# Strand pairing and side-chain fit in a minibinder against Psb28

A phenylalanine midway along an accessible β-strand distinguished this site on Psb28, a photosystem II reaction center protein from Spirulina. It offered a partner both a backbone to pair with and an aromatic ring to lean on, beside a helical stretch bearing further phenylalanines.

Target sequence: MATVEPRIEFFEGIPETLTNIRLRQGKTSGIRNILLEFETLQAVDLFNSFTKRFTGTVHLIDEEGEINATPSSFRFRVSPDEEDDILGADCQIDIESPQDWDRVMRFLERYAEANGMGYEDR

Starting 70-residue minibinder: DDDEPAVLIPWASGSIQRIKMSQLLDVFRKNGFLFIIYRDDNGDYVILIIIDNPYIDEIERQAKELLARQ

Modelled complex:
Amino acid sequence: MATVEPRIEFFEGIPETLTNIRLRQGKTSGIRNILLEFETLQAVDLFNSFTKRFTGTVHLIDEEGEINATPSSFRFRVSPDEEDDILGADCQIDIESPQDWDRVMRFLERYAEANGMGYEDR
Amino acid sequence: DDDEPAVLIPWASGSIQRIKMSQLLDVFRKNGFLFIIYRDDNGDYVILIIIDNPYIDEIERQAKELLARQ
Repeated sequence: MATVEPRIEFFEGIPETLTNIRLRQGKTSGIRNILLEFETLQAVDLFNSFTKRFTGTVHLIDEEGEINATPSSFRFRVSPDEEDDILGADCQIDIESPQDWDRVMRFLERYAEANGMGYEDR
Repeated sequence: DDDEPAVLIPWASGSIQRIKMSQLLDVFRKNGFLFIIYRDDNGDYVILIIIDNPYIDEIERQAKELLARQ
């Protein structure tokens, strides 16, 4: 079995560097989400290229295979002085299934270990 | 201060995001996604792309109404 480096891609073949992960869980509702935060995006021209080519799916790839998630939202933050100056981006994924949650958590743990990062839980 | 009309965006978590009318810069649909461009409280431009939200049509209607009132 081949070991696959954990990676996150909005576009096939273009891995992104995740800067921070926020975990949230509704106490009574059970509805959980993750917020994936990026200080930069590798292969995205700011507004035009991303908005034309983004298919609405984020790809989370590890040794177990590929998760193709549909985020509930994606955001770009840009400087008011220069629109090519991205200040950050984030991607929110709502996860209602406990099975899907467990699978995504396994991916995030592998990613965090491979990249020396932690994540926040709310 | 917080009594200004606003776009209300309910998220699946139960939170409600509020974008004030004065912050709103543009609203449009592209490829089925709802784009809301606004200026946040820090003065930065935000391009919010709503992809999967059961209230997406109502959010669009509210946002377009408020934008037209500017």

All structures and outcomes were computed, not measured, with each effect obtained by comparing predicted interfaces.

In the starting model, the binder's fifth strand ran alongside the target's strand. Binder Tyr45, Ile47 and Ile49 formed backbone hydrogen bonds with target Val78, Phe76 (that central phenylalanine) and Phe74, respectively, and binder Ile51 and Asp52 continued the pairing at target Ser72. Binder Phe28, Phe33, Phe35 and Ile37 covered the helical stretch and its adjoining loop. Each variant was made by editing the best binder so far, called the incumbent.

## The paired strand and its flanks

The first variant combined A12E, S15T and Y45E. Binder Ala12 had grazed target Ile31 and Asp94, Ser15 had no regular partner, and Tyr45 had paired with target Val78 while resting against Pro80. The variant underperformed in silico, and no reliable complex emerged. Losing the aromatic ring against the proline may have contributed, although that edit was not tested alone.

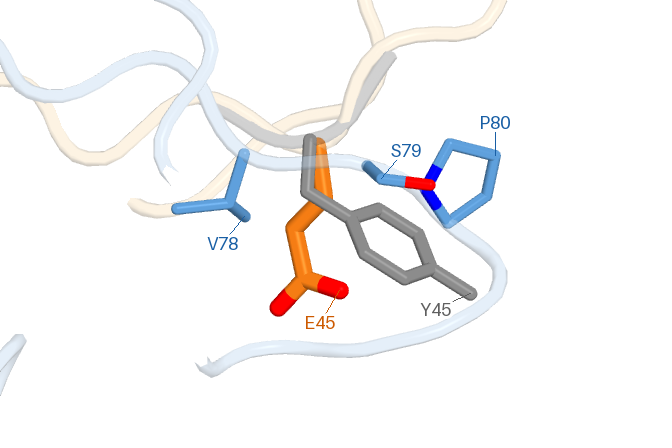
Y45E is overlaid on the earlier design's pose near target Val78, Ser79 and Pro80, with the old side chain gray, the new one orange and target residues blue. The close-ups each come from a single predicted structure, whose polar contacts are dashed; some don't hold up in repeat predictions, and the text doesn't count them.

N31L, G43V and I49M came next. Binder Asn31 had lightly met target Thr51 and Lys52, Gly43 had skimmed target Pro80, and Ile49 had engaged target Phe74 through both backbone and side chain. Predicted affinity fell sharply. The binder could not be placed with confidence, so crowding by the longer methionine, or by a side chain in place of glycine, remained conjecture.

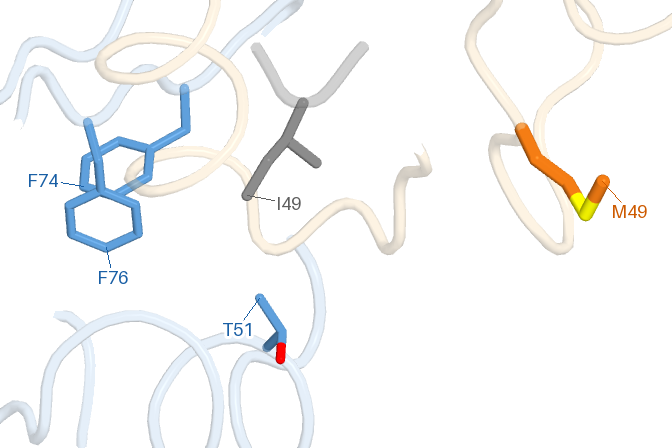
I49M is superimposed on the earlier design's pose beside target Thr51, Phe74 and Phe76.

I49V, on its own, trimmed a carbon from the same side chain facing target Phe74. The modelled interaction became much stronger, and this variant became the incumbent. Val49 kept both kinds of contact with Phe74 and also met target Phe76, while binder Ile51 lost its packing against target Ser73. Valine retains the β-branching that suits a strand, and its smaller size probably let the strand settle better against the aromatic rings.

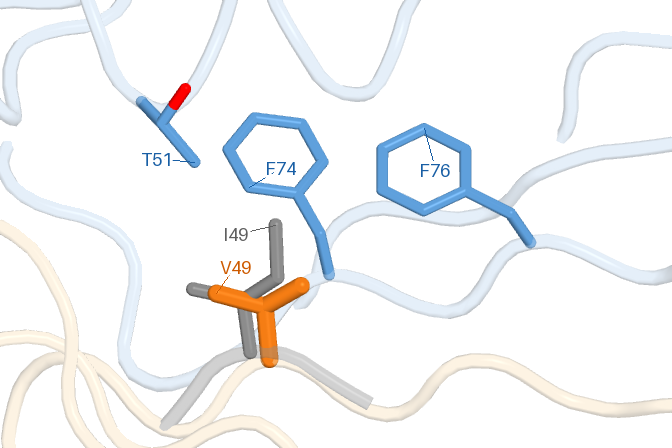
I49V is shown with target Thr51, Phe74 and Phe76.

The following variant carried A12G, F33W and D52S. In the incumbent, the backbone of binder Ala12 bonded to target Ser29, Phe33 leaned on target Phe54, and Asp52 paired with target Ser72. The result was a poorer predicted binder. Those hydrogen bonds survived, Trp33 additionally reached target Phe50 and Thr51, and binder Val46 met target Arg75. However, binder Val49 and Ile51 stopped packing against target Phe74 and Pro71, respectively, suggesting a less snug strand.

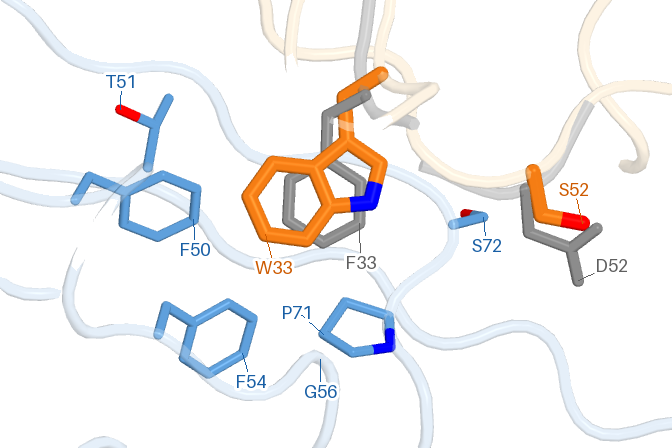
F33W and D52S appear among target Phe50, Thr51, Phe54, Pro71 and Ser72.

D52S was then made alone, at the loop residue paired with target Ser72. Predicted affinity fell. The backbone bond persisted, and binder Ala12 gained contact with target Ile31 and Asp94, so the contacts did not explain the decline. The result did mean that the preceding loss could not simply be blamed on tryptophan.

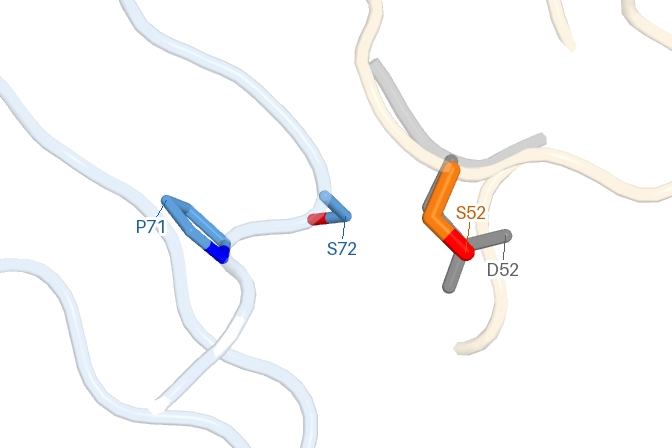
D52S is drawn beside target Pro71 and Ser72.

G43M, V46M and I47W all altered the fifth strand. Binder Gly43 had brushed target Pro80, Val46 had lain at the fringe of target Phe76 and Arg77, and Ile47 had paired and packed with Phe76. The combination was computed to be highly unfavorable and yielded no dependable pose. The added bulk may have held the backbones too far apart to pair.

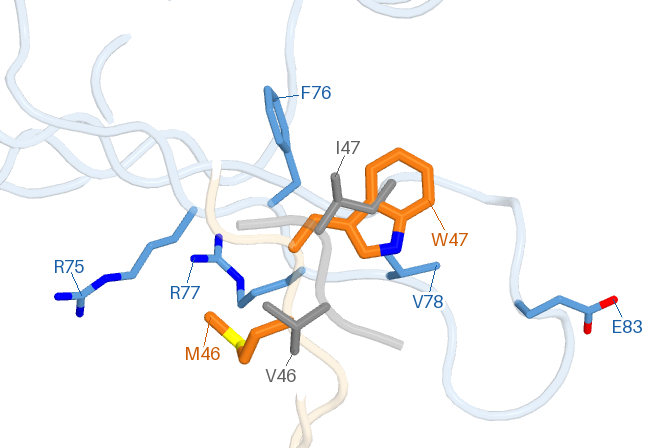
I47W and V46M are shown with target Arg75, Phe76, Arg77, Val78 and Glu83.

D44E, V49Y and I50S changed the same strand. Binder Asp44 had loosely bordered target Arg77, Val78, Pro80 and Leu87, Val49 had sat against target Phe74 and Phe76, and Ile50 had just reached target Ser72. This variant underperformed badly in silico, and its placement was uncertain. Tyrosine was plausibly too large for a position where valine had surpassed isoleucine, though the other edits could have shared responsibility.

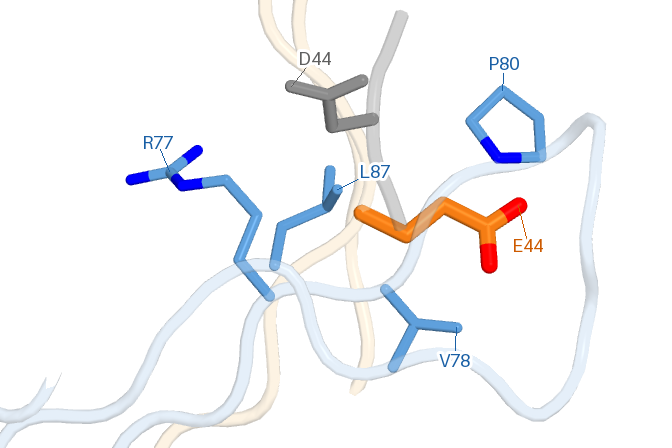
D44E is laid onto the earlier design's pose near target Arg77, Val78, Pro80 and Leu87.

## The first hairpin and the sheet surfaces

Another variant joined S13E, F35W and L48I. Binder Ser13 had skirted target Gly26, Lys27, Ser29 and Asn33, while Phe35 rested on target Thr51 and Leu48 on target Arg75. The modelled interaction weakened greatly. Glu13 formed a salt bridge with target Arg24, the other replacements kept their partners, and binder Lys30 met target Lys52, but binder Val49 lost target Phe76. An exposed salt bridge competes with water and may have been too little to offset a poorer fit elsewhere.

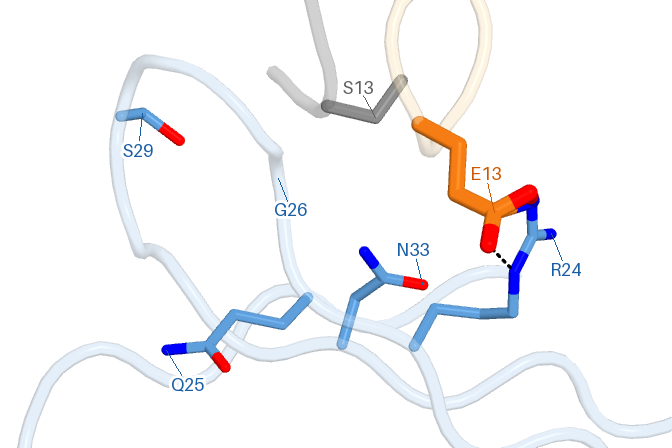
S13E is pictured with target Arg24, Gln25, Gly26, Ser29 and Asn33.

S13V alone replaced that loop serine, which had made only glancing contacts around target Ser29 and Asn33. Predicted affinity was essentially unchanged, and the incumbent stayed. Val13 packed against target Asn33, and binder Trp11, Ala12 and Val46 picked up target Gln92, Ile31 and Arg75, respectively. These peripheral contacts apparently added little.

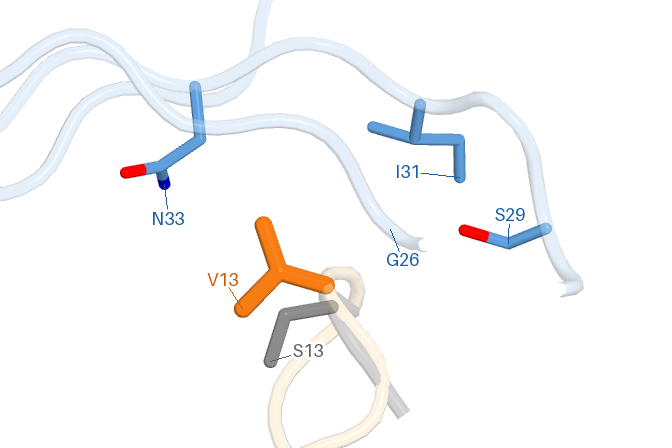
S13V is displayed near target Gly26, Ser29, Ile31 and Asn33.

N31F, V46W and L48W each introduced an aromatic ring. Binder Asn31 had grazed target Thr51, Val46 had brushed target Phe76 and Arg77, and Leu48 had lain along target Arg75. The variant was a far poorer predicted binder. Trp46 spread over target Arg75, Phe76 and Arg77, and Trp48 kept Arg75 and hydrogen-bonded to target Ser73, while Phe31 found no lasting partner. Binder Trp11 exchanged target Ser73 for Gln92, and binder Ala12 and Phe35 lost target Ser29 and Thr51, respectively. The large rings seemed to gain their contacts at the expense of existing ones.

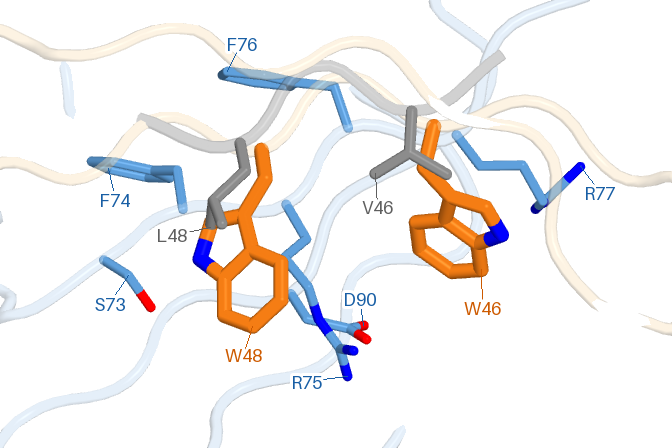
V46W and L48W are shown along target Ser73 to Arg77, with Asp90.

F28N, D44W and I50Y changed residues with only faint contacts: binder Phe28 with target Phe47, Asp44 with the region around target Val78 and Pro80, and Ile50 with target Ser72. Predicted affinity dropped steeply, and the binder shifted. Trp44 paired with target Val78 and covered Pro80 and Asp81, Tyr50 bonded to the backbone of target Gly56, and Asn28 lay near target Glu83. Binder Tyr38 and Tyr45 gained contacts around target Arg75, but the bond to target Ser29 and the packing of binder Lys30 and Phe35 on target Thr51 disappeared. The new arrangement probably covered the helical stretch less well.

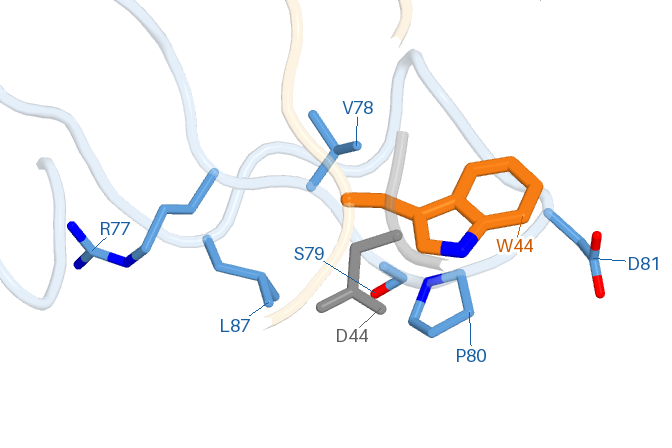
D44W appears with target Arg77 to Asp81 and Leu87.

W11F reduced the size of the ring lying on target Ser73 from the binder's first strand. The edit was computed to be unfavorable. Phe11 only skimmed target Ser73, Arg75 and Gln92, suggesting that the larger indole was needed to reach this surface.

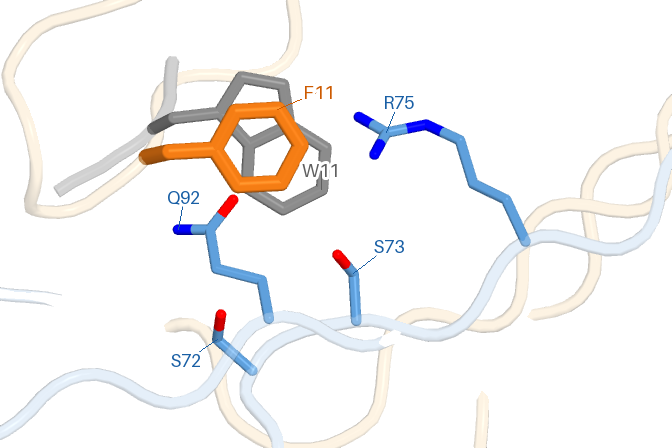
W11F is drawn with target Ser72, Ser73, Arg75 and Gln92.

A12G, K20R and I37V followed. Of the original binder residues, only Ala12 had a consistent partner, through its backbone bond to target Ser29. The modelled interaction grew weaker. Gly12 lost that bond and merely brushed target Ile31 and Asp94, while Arg20 and Val37 stayed unengaged. Binder Val46 gained target Arg75, and Val49 lost target Phe76. Glycine may have loosened the loop, although the bond had survived A12G in an earlier combination.

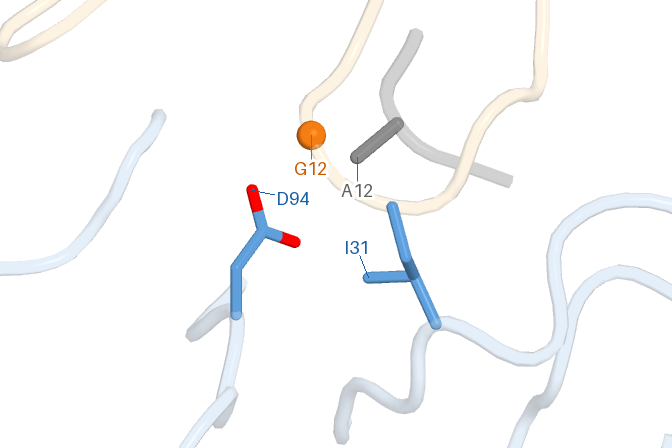
A12G is shown near target Ile31 and Asp94.

## The helical patch and the strand beside it

F33V removed the binder ring that rested on target Phe54. The variant underperformed by a wide margin in silico. Val33 made no sustained contact, and although binder Ile51 now touched Phe54, binder Lys30 lost target Thr51. Valine was presumably too short to replace the aromatic packing.

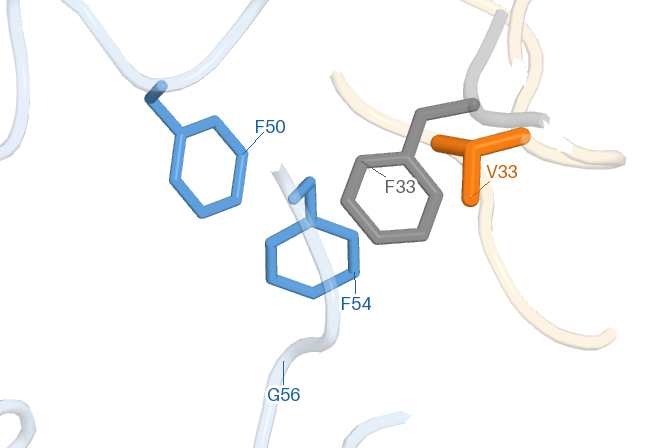
F33V is pictured beside target Phe50, Phe54 and Gly56.

K30E reversed the charge of a binder side chain lying against target Thr51. Predicted affinity held about level, and the edit was not retained. Glu30 packed on the same threonine, which suggested that this contact depended little on charge.

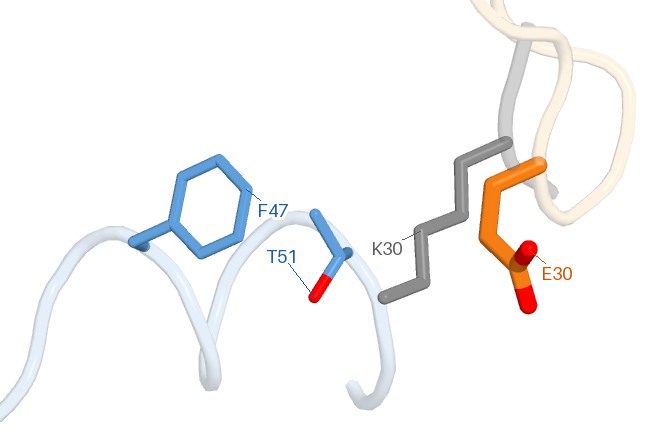
K30E is displayed with target Phe47 and Thr51.

S13V, N31R and I47L were applied together. Binder Ser13 had been at the margin of target Asn33 and its neighbors, Asn31 had grazed target Thr51, and Ile47 had paired and packed with target Phe76. This variant outperformed the incumbent in silico and replaced it.

Arg31 hydrogen-bonded to the backbone of target Phe50, Thr51 and Phe54 and lay against Lys52. Leu47 kept its hold on target Phe76 and added target Phe47, while Val13 brought the same peripheral contacts as before. Binder Lys30 lost target Thr51, and Val49 lost target Phe76, so neither contact was indispensable. Because S13V alone had been neutral, the gain probably came from the other edits, which were not separated. Arginine suits the free carbonyls at a helix end, and leucine's more distant branch may have fitted better between the rings.

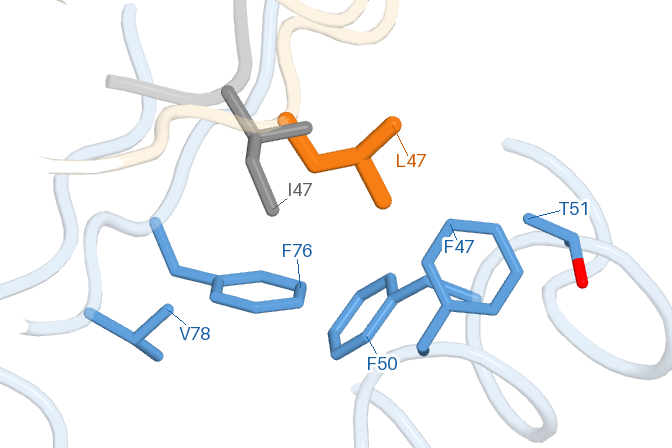
I47L is shown among target Phe47, Phe50, Thr51, Phe76 and Val78.

A12G, G43D and I51M were made in this new incumbent. Binder Ala12 had bonded to target Ser29 and touched Ile31, and Gly43 had skimmed target Pro80. Binder Ile51 had paired with target Ser72 while nestling against it and Phe54, Pro71 and Ser73. The modelled interaction became far weaker, leaving no trustworthy pose. A flexible methionine may have filled that niche poorly, but the edits adding and removing glycine were also possible causes.

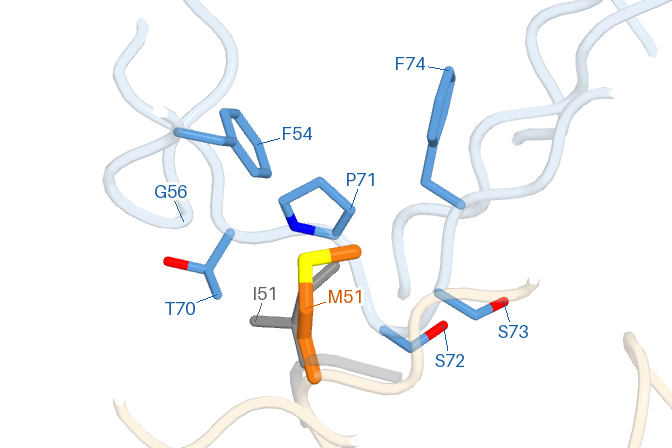
I51M is drawn with target Phe54, Gly56 and Thr70 to Phe74.

I16Y, I37R and D52S formed a further variant. Binder Ile16 had lacked a regular partner, Ile37 by now rested on target Phe47, and Asp52 paired with target Ser72. The set was computed to be strongly unfavorable, and no binding arrangement was predicted with confidence. D52S had already been detrimental alone, and a charge beside the hydrophobic Phe47 may have compounded the loss.

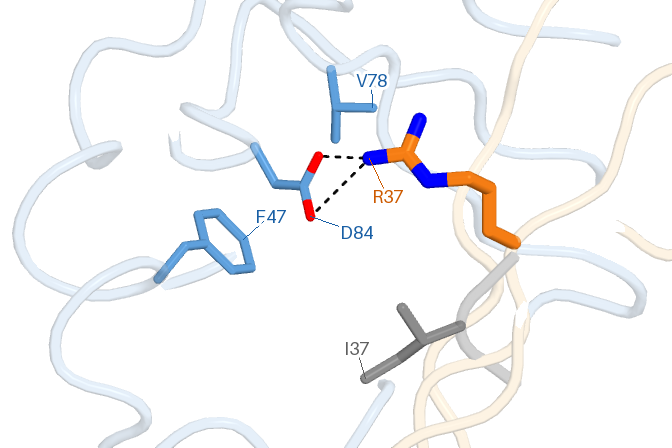
I37R appears with target Phe47, Val78 and Asp84.

## The interface as a whole

The best design carried S13V, N31R, I47L and I49V. It was a far better predicted binder than the starting design, with a confidently modelled interface.

Final sequence: DDDEPAVLIPWAVGSIQRIKMSQLLDVFRKRGFLFIIYRDDNGDYVLLVIIDNPYIDEIERQAKELLARQ

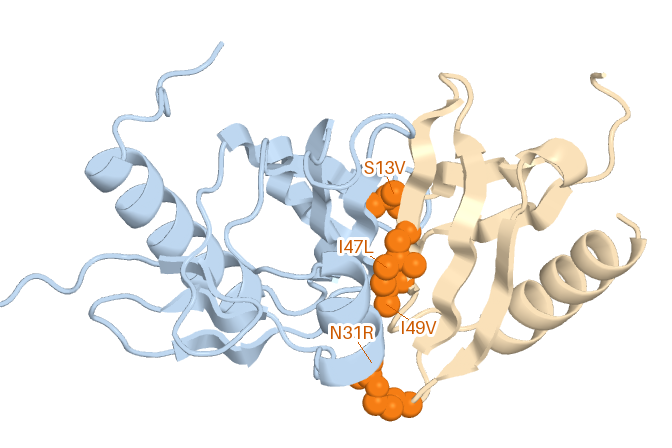
The whole final complex shows the target in pale blue and the binder in pale orange, with side chains that differ from the start as orange spheres.

The predictions favored a binder strand paired with the target from Ser72 to Val78, presenting modest aliphatic side chains to the phenylalanines. Valine at binder position 49 had the clearest support, accompanied by leucine at 47 and isoleucine at 51. Around this strand, single edits supported keeping binder Trp11 over target Ser73, Phe33 against target Phe54, and Asp52 beside target Ser72. Combined edits pointed more tentatively to binder Arg31 at the helix end, a hydrophobic residue at 37, alanine at 12 and glycine at 43.

The predictions disfavored shrinking the aromatic side chains at binder positions 11 and 33, as well as combinations that loaded the paired strand with bulkier residues. Extra peripheral contacts did not by themselves raise predicted affinity, which appeared to depend more on how closely the strand fitted the target's aromatic patch.